# Shaping a helical minibinder against Hfq

Hfq is a bacterial RNA-binding protein, here from Pseudomonadota, that helps small RNAs pair with their messenger RNAs. The site in question spans strands and loops bearing aromatic, aliphatic and charged side chains, beside a helix with several basic residues.

Target sequence: MSNDKKQNLQDVFLNTVRKNKTALTIFLVNGVKLQGVVTWFDNFCVLLKREGQIQLVYKHAISTIMPSQPVQLFDKDEGEDESAD

Starting binder, 92 residues: SKKEKEEIVKAALKALFSSPENASEEQKKQLEELAKKYEAALEKADTIDDILDIFMAAHEEAAKIIGDEEDIEKFSLKFTELIIKILQLFEN

The predicted pose of the binder on its target:
Amino acid sequence: MSNDKKQNLQDVFLNTVRKNKTALTIFLVNGVKLQGVVTWFDNFCVLLKREGQIQLVYKHAISTIMPSQPVQLFDKDEGEDESAD
Amino acid sequence: SKKEKEEIVKAALKALFSSPENASEEQKKQLEELAKKYEAALEKADTIDDILDIFMAAHEEAAKIIGDEEDIEKFSLKFTELIIKILQLFEN
Repeated sequence: MSNDKKQNLQDVFLNTVRKNKTALTIFLVNGVKLQGVVTWFDNFCVLLKREGQIQLVYKHAISTIMPSQPVQLFDKDEGEDESAD
Repeated sequence: SKKEKEEIVKAALKALFSSPENASEEQKKQLEELAKKYEAALEKADTIDDILDIFMAAHEEAAKIIGDEEDIEKFSLKFTELIIKILQLFEN
């Protein structure tokens, strides 16, 4: 993803966990916890999938996103990089 | 079938990009051209992940054409509704 001028860390995080299909726990501001994998997101919402069910979660309702395993936000998978440095 | 799913996805993209009601004639033209660009990309998509990547890029470009934040929000909700249907289609 991107914006035109600066990297959006939220978008990098969400896209990374979406592509890697990382299991997440999403904590809502109302105290509810949701578990699943992100399949889609935009500026306003995230689609969370678990066992064939899809939940639309509005970003403004999210407090914290906890991945089940470490997430690398600067992974070179996305392109031809200069990792030789 | 895979071919039928591809045609459904392409038709849905085309319909979605025609949906902004307040678009000027120039914006409608730009959105139509954008839809054709991404329909061609969908022909090369092999997986649901490829399709989602294409739709995410298409959404970003469409938002730039639409410009107005309130109109973009309405478009994004319709876009996400479409994505839900596509995900359900490929669940099987």

All structures and outcomes below are computed, and none has been checked by experiment.

The binder uses helices 3 and 4. Its Phe55, Met56, Phe79 and Ile83 surround target Trp40, while its Asp49, Asp53 and Glu91 form salt bridges with target Lys21, Arg18 and Lys49, respectively. Each round makes substitutions in the baseline, meaning the best binder so far. Residues belong to the binder unless marked as the target's.

## Helix 4 and the target's strands

Round 1 changes isoleucine 83 to glutamate, isoleucine 84 to phenylalanine and leucine 87 to isoleucine. The original residues rest on target Trp40, Leu47 and Ile54, respectively. The calculation disfavors the set and cannot place the variant reliably. A charge in this hydrophobic patch is a plausible cause, though the other substitutions may contribute.

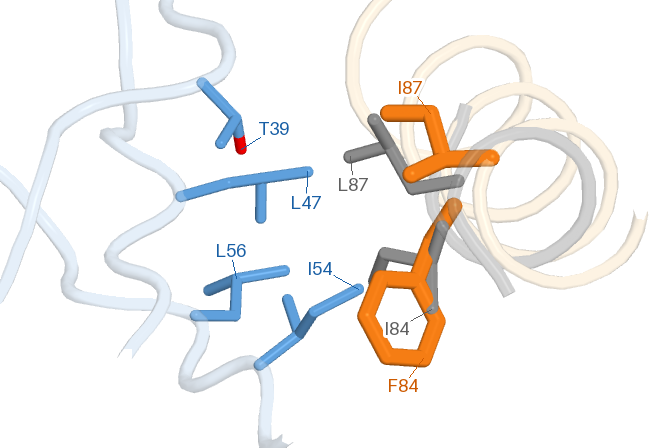
Leucine 87 to isoleucine and isoleucine 84 to phenylalanine, overlaid on the baseline pose, with old side chains gray, new ones orange and target Thr39, Leu47, Ile54 and Leu56 blue. Throughout, dashed lines are the polar contacts of just the one model drawn; only those that persist from model to model count as bonds in the text.

Round 2 tries leucine 77 to methionine, isoleucine 83 to arginine and isoleucine 84 to leucine. Leu77 has no consistent partner, while the isoleucines meet target Trp40 and Leu47. Binding is predicted to weaken, again without a trustworthy pose. Position 83 may dislike charge of either sign.

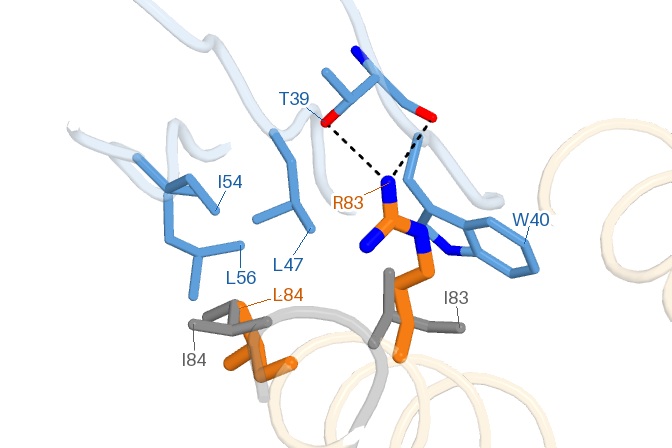
Isoleucine 83 to arginine and isoleucine 84 to leucine, near target Trp40, Leu47 and Ile54.

Round 3 takes phenylalanine 55 to leucine, glutamate 73 to arginine and threonine 80 to alanine. Phe55 lies against target Trp40, Glu73 lies against target Phe44, and Thr80 hydrogen-bonds to target Asp42. The combination is strongly favored by the calculation and becomes the baseline.

Leu55 and Arg73 keep the same partners. Ala80 gives up the hydrogen bond and only grazes target Trp40, Asp42, Cys45 and Leu47, while His59 newly reaches that tryptophan. Smaller side chains at 55 and 80 may let the helices settle closer, although no single substitution can take the credit.

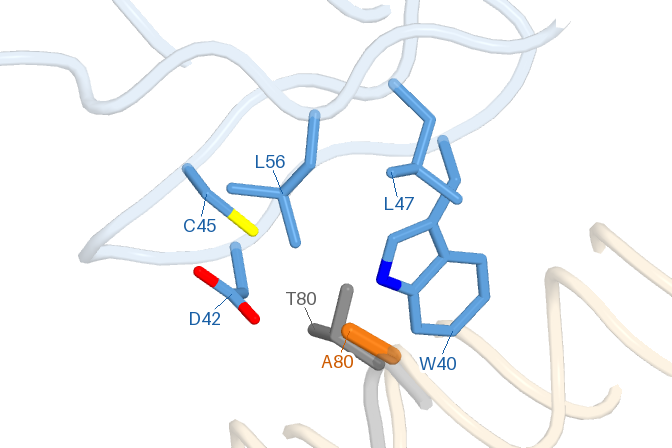
Threonine 80 to alanine, among target Trp40, Asp42, Cys45 and Leu47.

## The polar rim

Round 4 changes lysine 14 to serine, arginine 73 back to glutamate and glutamate 91 to leucine. Lys14 makes no lasting contact, Arg73 meets target Phe44, and Glu91 pairs with target Lys49. This is predicted to weaken binding. Ser14 stays unengaged and Glu73 still meets the same ring, but Leu91 can only lean on the lysine. The lost salt bridge is a likely cost, and the charge reversal at 73 may add to it.

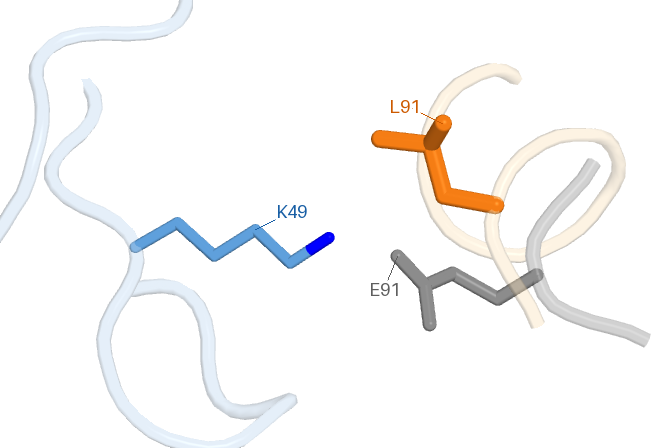
Glutamate 91 to leucine, beside target Lys49.

Round 5 combines aspartate 49 to glutamine, isoleucine 83 to phenylalanine and leucine 87 to tyrosine. Asp49 pairs with target Lys21, Ile83 touches target Trp40 and Leu47, and Leu87 covers target Thr39 and Ile54. The variant is heavily disfavored by the calculation. No dependable complex emerges, so crowding by the rings and loss of the charge pair are only guesses.

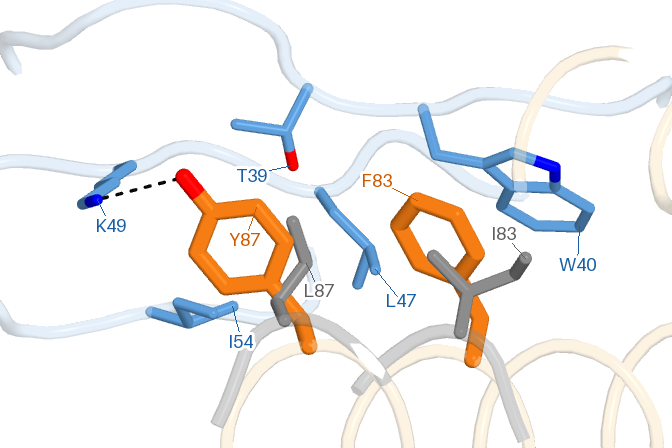
Leucine 87 to tyrosine and isoleucine 83 to phenylalanine, near target Thr39, Trp40, Leu47 and Ile54.

Round 6 brings glutamate 60 to lysine, leucine 87 to glutamate and glutamate 91 to aspartate. Glu60 has no regular partner, Leu87 sits on target Thr39 and Ile54, and Glu91 pairs with target Lys49. The substitutions are predicted to strengthen binding, and all are carried forward.

Glu87 retains the leucine's packing while adding a hydrogen bond to target Thr39 and a salt bridge to target Lys49. Asp91 also pairs with that lysine, and Lys60 remains unengaged. Position 87 seems to suit a side chain with a nonpolar stem and a polar tip.

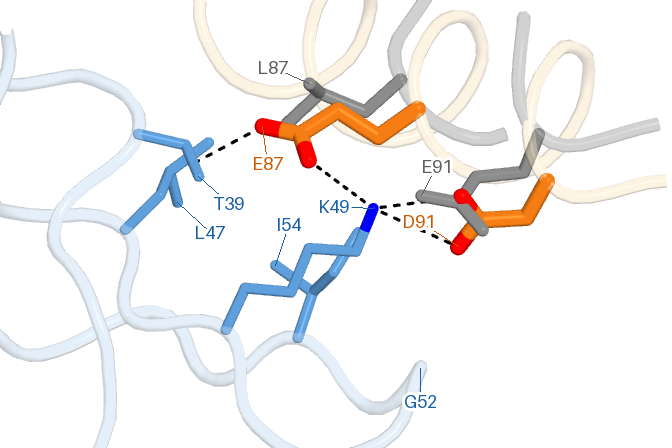
Leucine 87 to glutamate and glutamate 91 to aspartate, near target Thr39, Lys49 and Ile54.

Round 7 changes aspartate 49 to glutamate, leucine 52 to asparagine and leucine 55 back to phenylalanine. Asp49 bridges to target Lys21, Leu52 skims target Thr39 and Trp40, and Leu55 rests on the same tryptophan. Predicted binding weakens sharply, and the binder's placement becomes uncertain. Added polarity at 52 or restored bulk at 55 could disturb the packing around the ring.

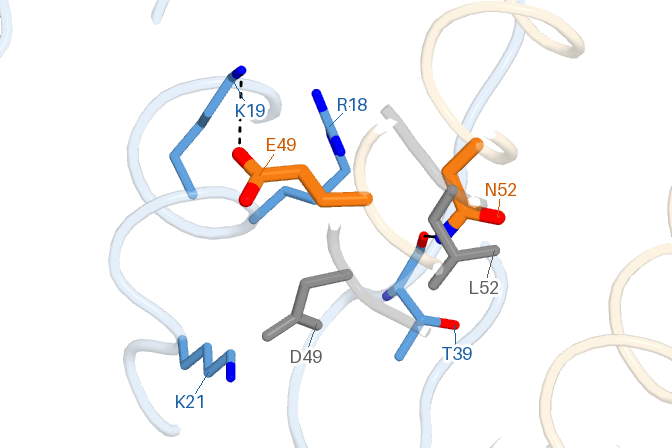
Leucine 52 to asparagine and aspartate 49 to glutamate, near target Arg18, Lys19, Lys21 and Thr39.

## Along helix 4, from target Phe44 to Ile54

Round 8 tries arginine 73 to tyrosine, leucine 77 to phenylalanine and isoleucine 83 to leucine. Arg73 contacts target Phe44, Leu77 brushes target Tyr58, and Ile83 meets target Trp40 and Leu47. The calculation strongly disfavors the result and offers no reliable pose to explain it. The new rings may not fit, or leucine's different branching may suit position 83 poorly.

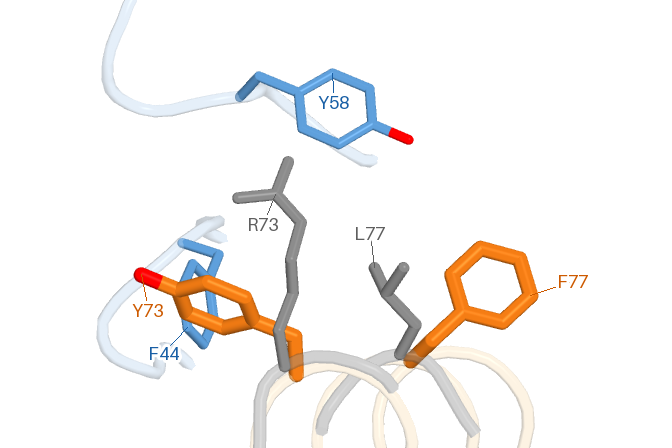
Arginine 73 to tyrosine and leucine 77 to phenylalanine, overlaid on the baseline pose beside target Phe44 and Tyr58.

Round 9 converts isoleucines 72, 83 and 84 to methionine. Ile72 grazes target Phe44, Ile83 spans target Trp40 and Leu47, and Ile84 spans target Leu47 and Ile54. This is predicted to weaken binding greatly.

Yet Met72 packs against target Phe44, Met84 adds target Leu56, Ser76 hydrogen-bonds to target Asp42, and Leu77 settles on target Tyr58. Met83 does lose target Leu47, but the contacts overall do not explain the drop. Flexible methionines may cost more to order than isoleucines.

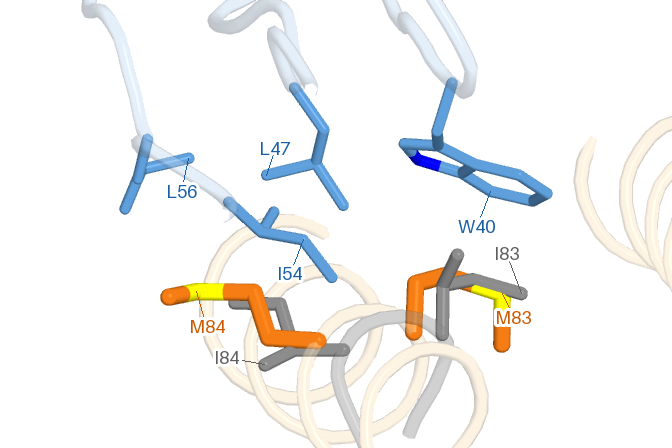
Isoleucines 83 and 84 to methionine, facing target Trp40, Leu47, Ile54 and Leu56.

Round 10 makes one substitution, glutamine 88 to tyrosine, at a position in faint contact with target Ile54. It is favored by the calculation and joins the baseline. Tyr88 lies against that isoleucine and hydrogen-bonds to its backbone. The gain belongs to this substitution alone, probably because tyrosine offers both a broad packing surface and a hydroxyl that can reach the strand.

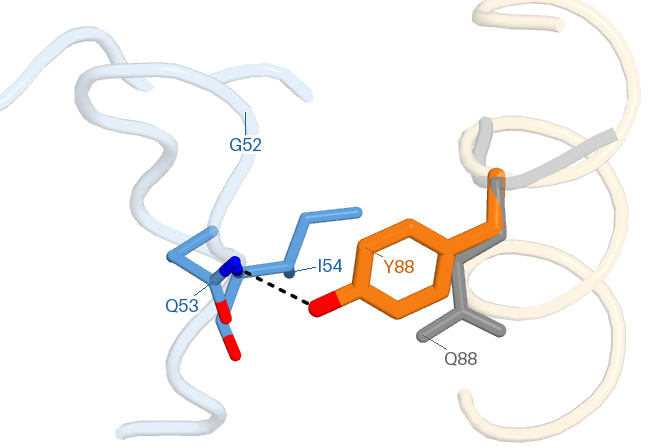
Glutamine 88 to tyrosine, beside target Gly52, Gln53 and Ile54.

Round 11 changes glutamate 6 to valine and glutamate 87 to glutamine. Glu6, on helix 1, has no stable target contact, while Glu87 engages target Thr39, Ile54 and Lys49. The pair is predicted to strengthen binding, and both are kept.

Gln87 preserves the packing and hydrogen bond but drops the salt bridge, and Val6 gains no partner, so the contacts give no clear reason. Perhaps a neutral amide is easier to bury partly, with Asp91 already serving the target's lysine.

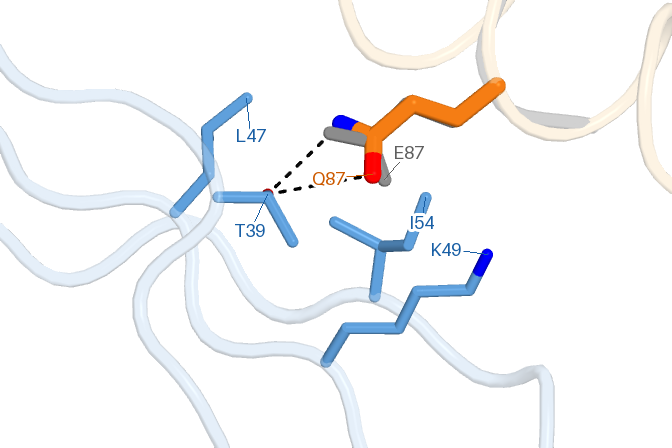
Glutamate 87 to glutamine, near target Thr39, Lys49 and Ile54.

## Around the target's aromatic side chains

Round 12 takes leucine 52 to valine, phenylalanine 79 to leucine and tyrosine 88 to lysine. Leu52 lightly touches target Thr39 and Trp40, Phe79 presses on that tryptophan, and Tyr88 holds target Ile54. The set is strongly disfavored by the calculation. Val52 meets target Arg18 and Trp40, and Leu79 still reaches the tryptophan, but Lys88 has no lasting contact. Losing the tyrosine's interactions probably matters, as may the smaller side chain at 79.

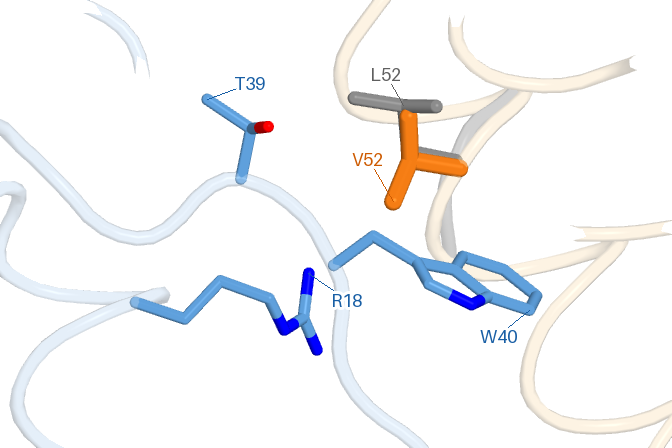
Leucine 52 to valine, near target Arg18, Thr39 and Trp40.

Round 13 changes only isoleucine 72 to phenylalanine. In the current baseline, Ile72 rests on target Phe44. Predicted binding is essentially unchanged, so the isoleucine stays. Phe72 meets the same loop residue, suggesting that a second ring offers little beyond ordinary hydrophobic contact here.

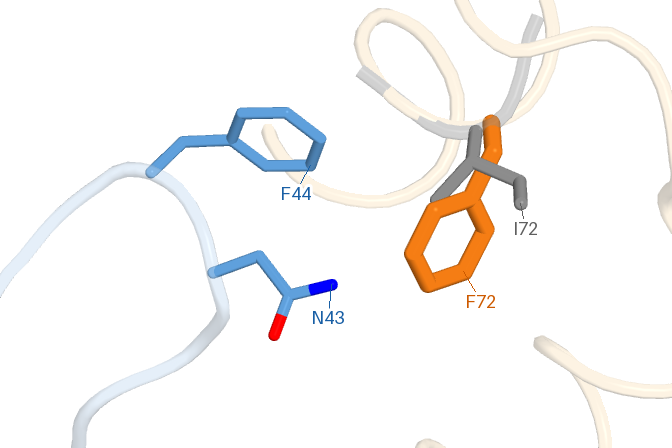
Isoleucine 72 to phenylalanine, beside target Asn43 and Phe44.

Round 14 combines aspartate 53 to leucine, histidine 59 to tyrosine and isoleucine 83 to valine. Asp53 bridges to target Arg18 and Lys19, His59 touches target Trp40, and Ile83 meets target Trp40 and Leu47. Binding is predicted to become much weaker.

Tyr59 adds target Asp42 and Val83 keeps both partners. However, Leu53 merely brushes target Arg18, and Met56 loses its contact with that arginine. Removing the acid opposite the target's basic helix looks like the main cost.

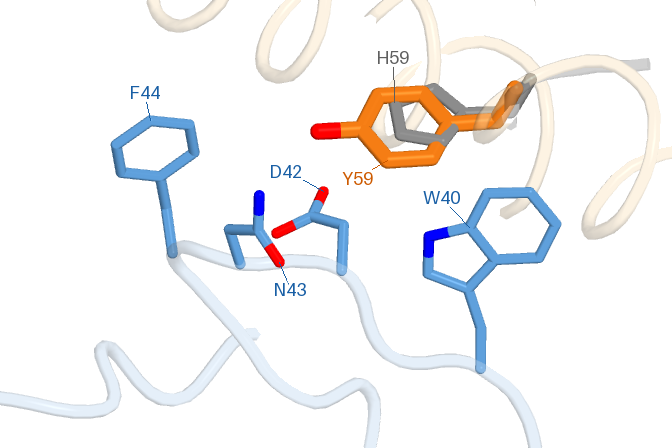
Histidine 59 to tyrosine, near target Trp40, Asp42 and Phe44.

Round 15 tries methionine 56 to leucine, isoleucine 83 to leucine and isoleucine 84 to valine. Met56 stretches across target Arg18, Trp40 and Phe41. Ile83 covers target Trp40 and Leu47, and Ile84 covers target Leu47, Ile54 and Leu56. The calculation disfavors this by a wide margin.

Position 56 loses target Arg18, position 83 loses target Leu47, and Val84 retains only target Leu47. Leu55 also comes off target Trp40. These conservative swaps seem to thin the packing, so reach and branching probably matter as well as hydrophobicity.

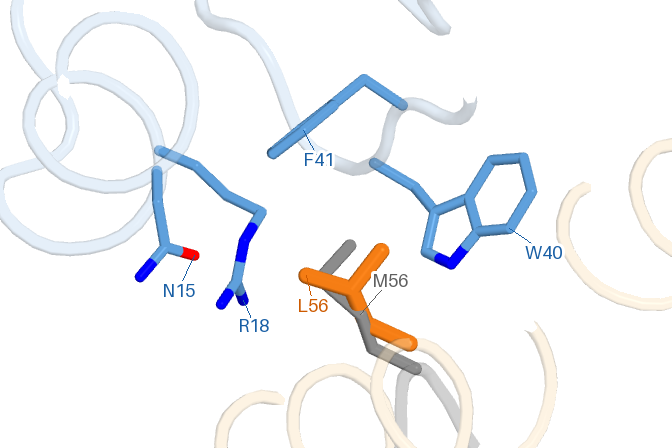
Methionine 56 to leucine, near target Asn15, Arg18, Trp40 and Phe41.

Round 16 changes methionine 56 to valine, alanine 80 to phenylalanine and aspartate 91 to glutamate. Met56 has the partners just described, Ala80 skims target Trp40, Cys45, Leu47 and Leu56, and Asp91 pairs with target Lys49. Predicted binding falls steeply, with no credible bound arrangement. A ring may be too large for the alanine's space, and valine both lacks methionine's reach and is less suited to a helix.

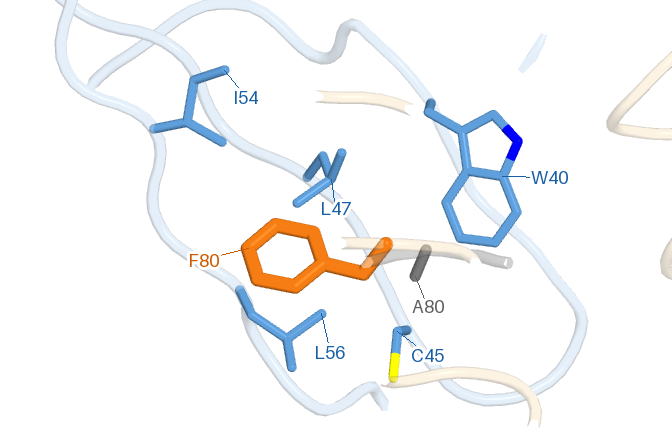
Alanine 80 to phenylalanine, among target Trp40, Cys45, Leu47 and Leu56.

Round 17 pairs methionine 56 to tyrosine with isoleucine 72 to lysine. Met56 lies across target Arg18, Trp40 and Phe41, and Ile72 sits on target Phe44. The variant is strongly disfavored by the calculation.

Tyr56 trades target Arg18 for Asn15, and Lys72 scarcely reaches target Phe44. His59 gains packing against target Asp42, and Ser76 a hydrogen bond to it, but these apparently do not repay the lost contacts.

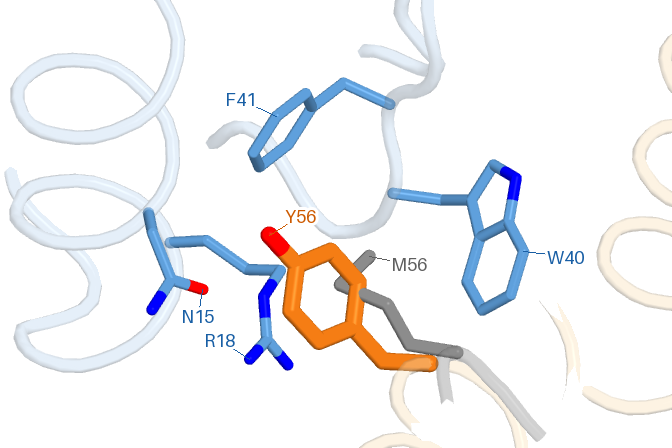
Methionine 56 to tyrosine, near target Asn15, Arg18, Trp40 and Phe41.

## The whole interface

The best design is the baseline from round 11, predicted to bind far more strongly than the start. It carries Leu55, Arg73 and Ala80 from round 3, Lys60 and Asp91 from round 6, Tyr88 from round 10, and Val6 and Gln87 from round 11.

Final sequence: SKKEKVEIVKAALKALFSSPENASEEQKKQLEELAKKYEAALEKADTIDDILDILMAAHKEAAKIIGDEEDIRKFSLKFAELIIKIQYLFDN

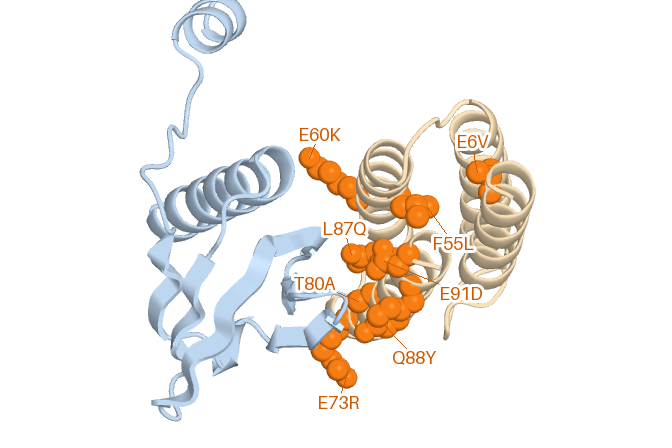
The final complex, with Hfq pale blue, the binder pale orange and side chains that differ from the start as orange spheres.

The predictions favor a close-fitting collar around target Trp40, made of Leu55, Met56, His59, Phe79 and Ile83. Beside it they favor a small residue at 80, isoleucine at 84 over the strands, and either isoleucine or phenylalanine at 72 against target Phe44, which Arg73 and Ser76 also touch. At the rim they favor acids at 49, 53 and 91 opposite the target's basic residues, glutamine at 87 bonding to target Thr39, and tyrosine at 88 against target Ile54.

They argue against charge at 83, bulk at 80 and nonpolar replacements for the rim acids. Every variant that replaces Met56, Ile83 or Ile84 is disfavored, though always in company with other substitutions, so the individual blame is uncertain. Overall, the calculation favors keeping the shape of this hydrophobic center and surrounding it with side chains that both pack and hydrogen-bond.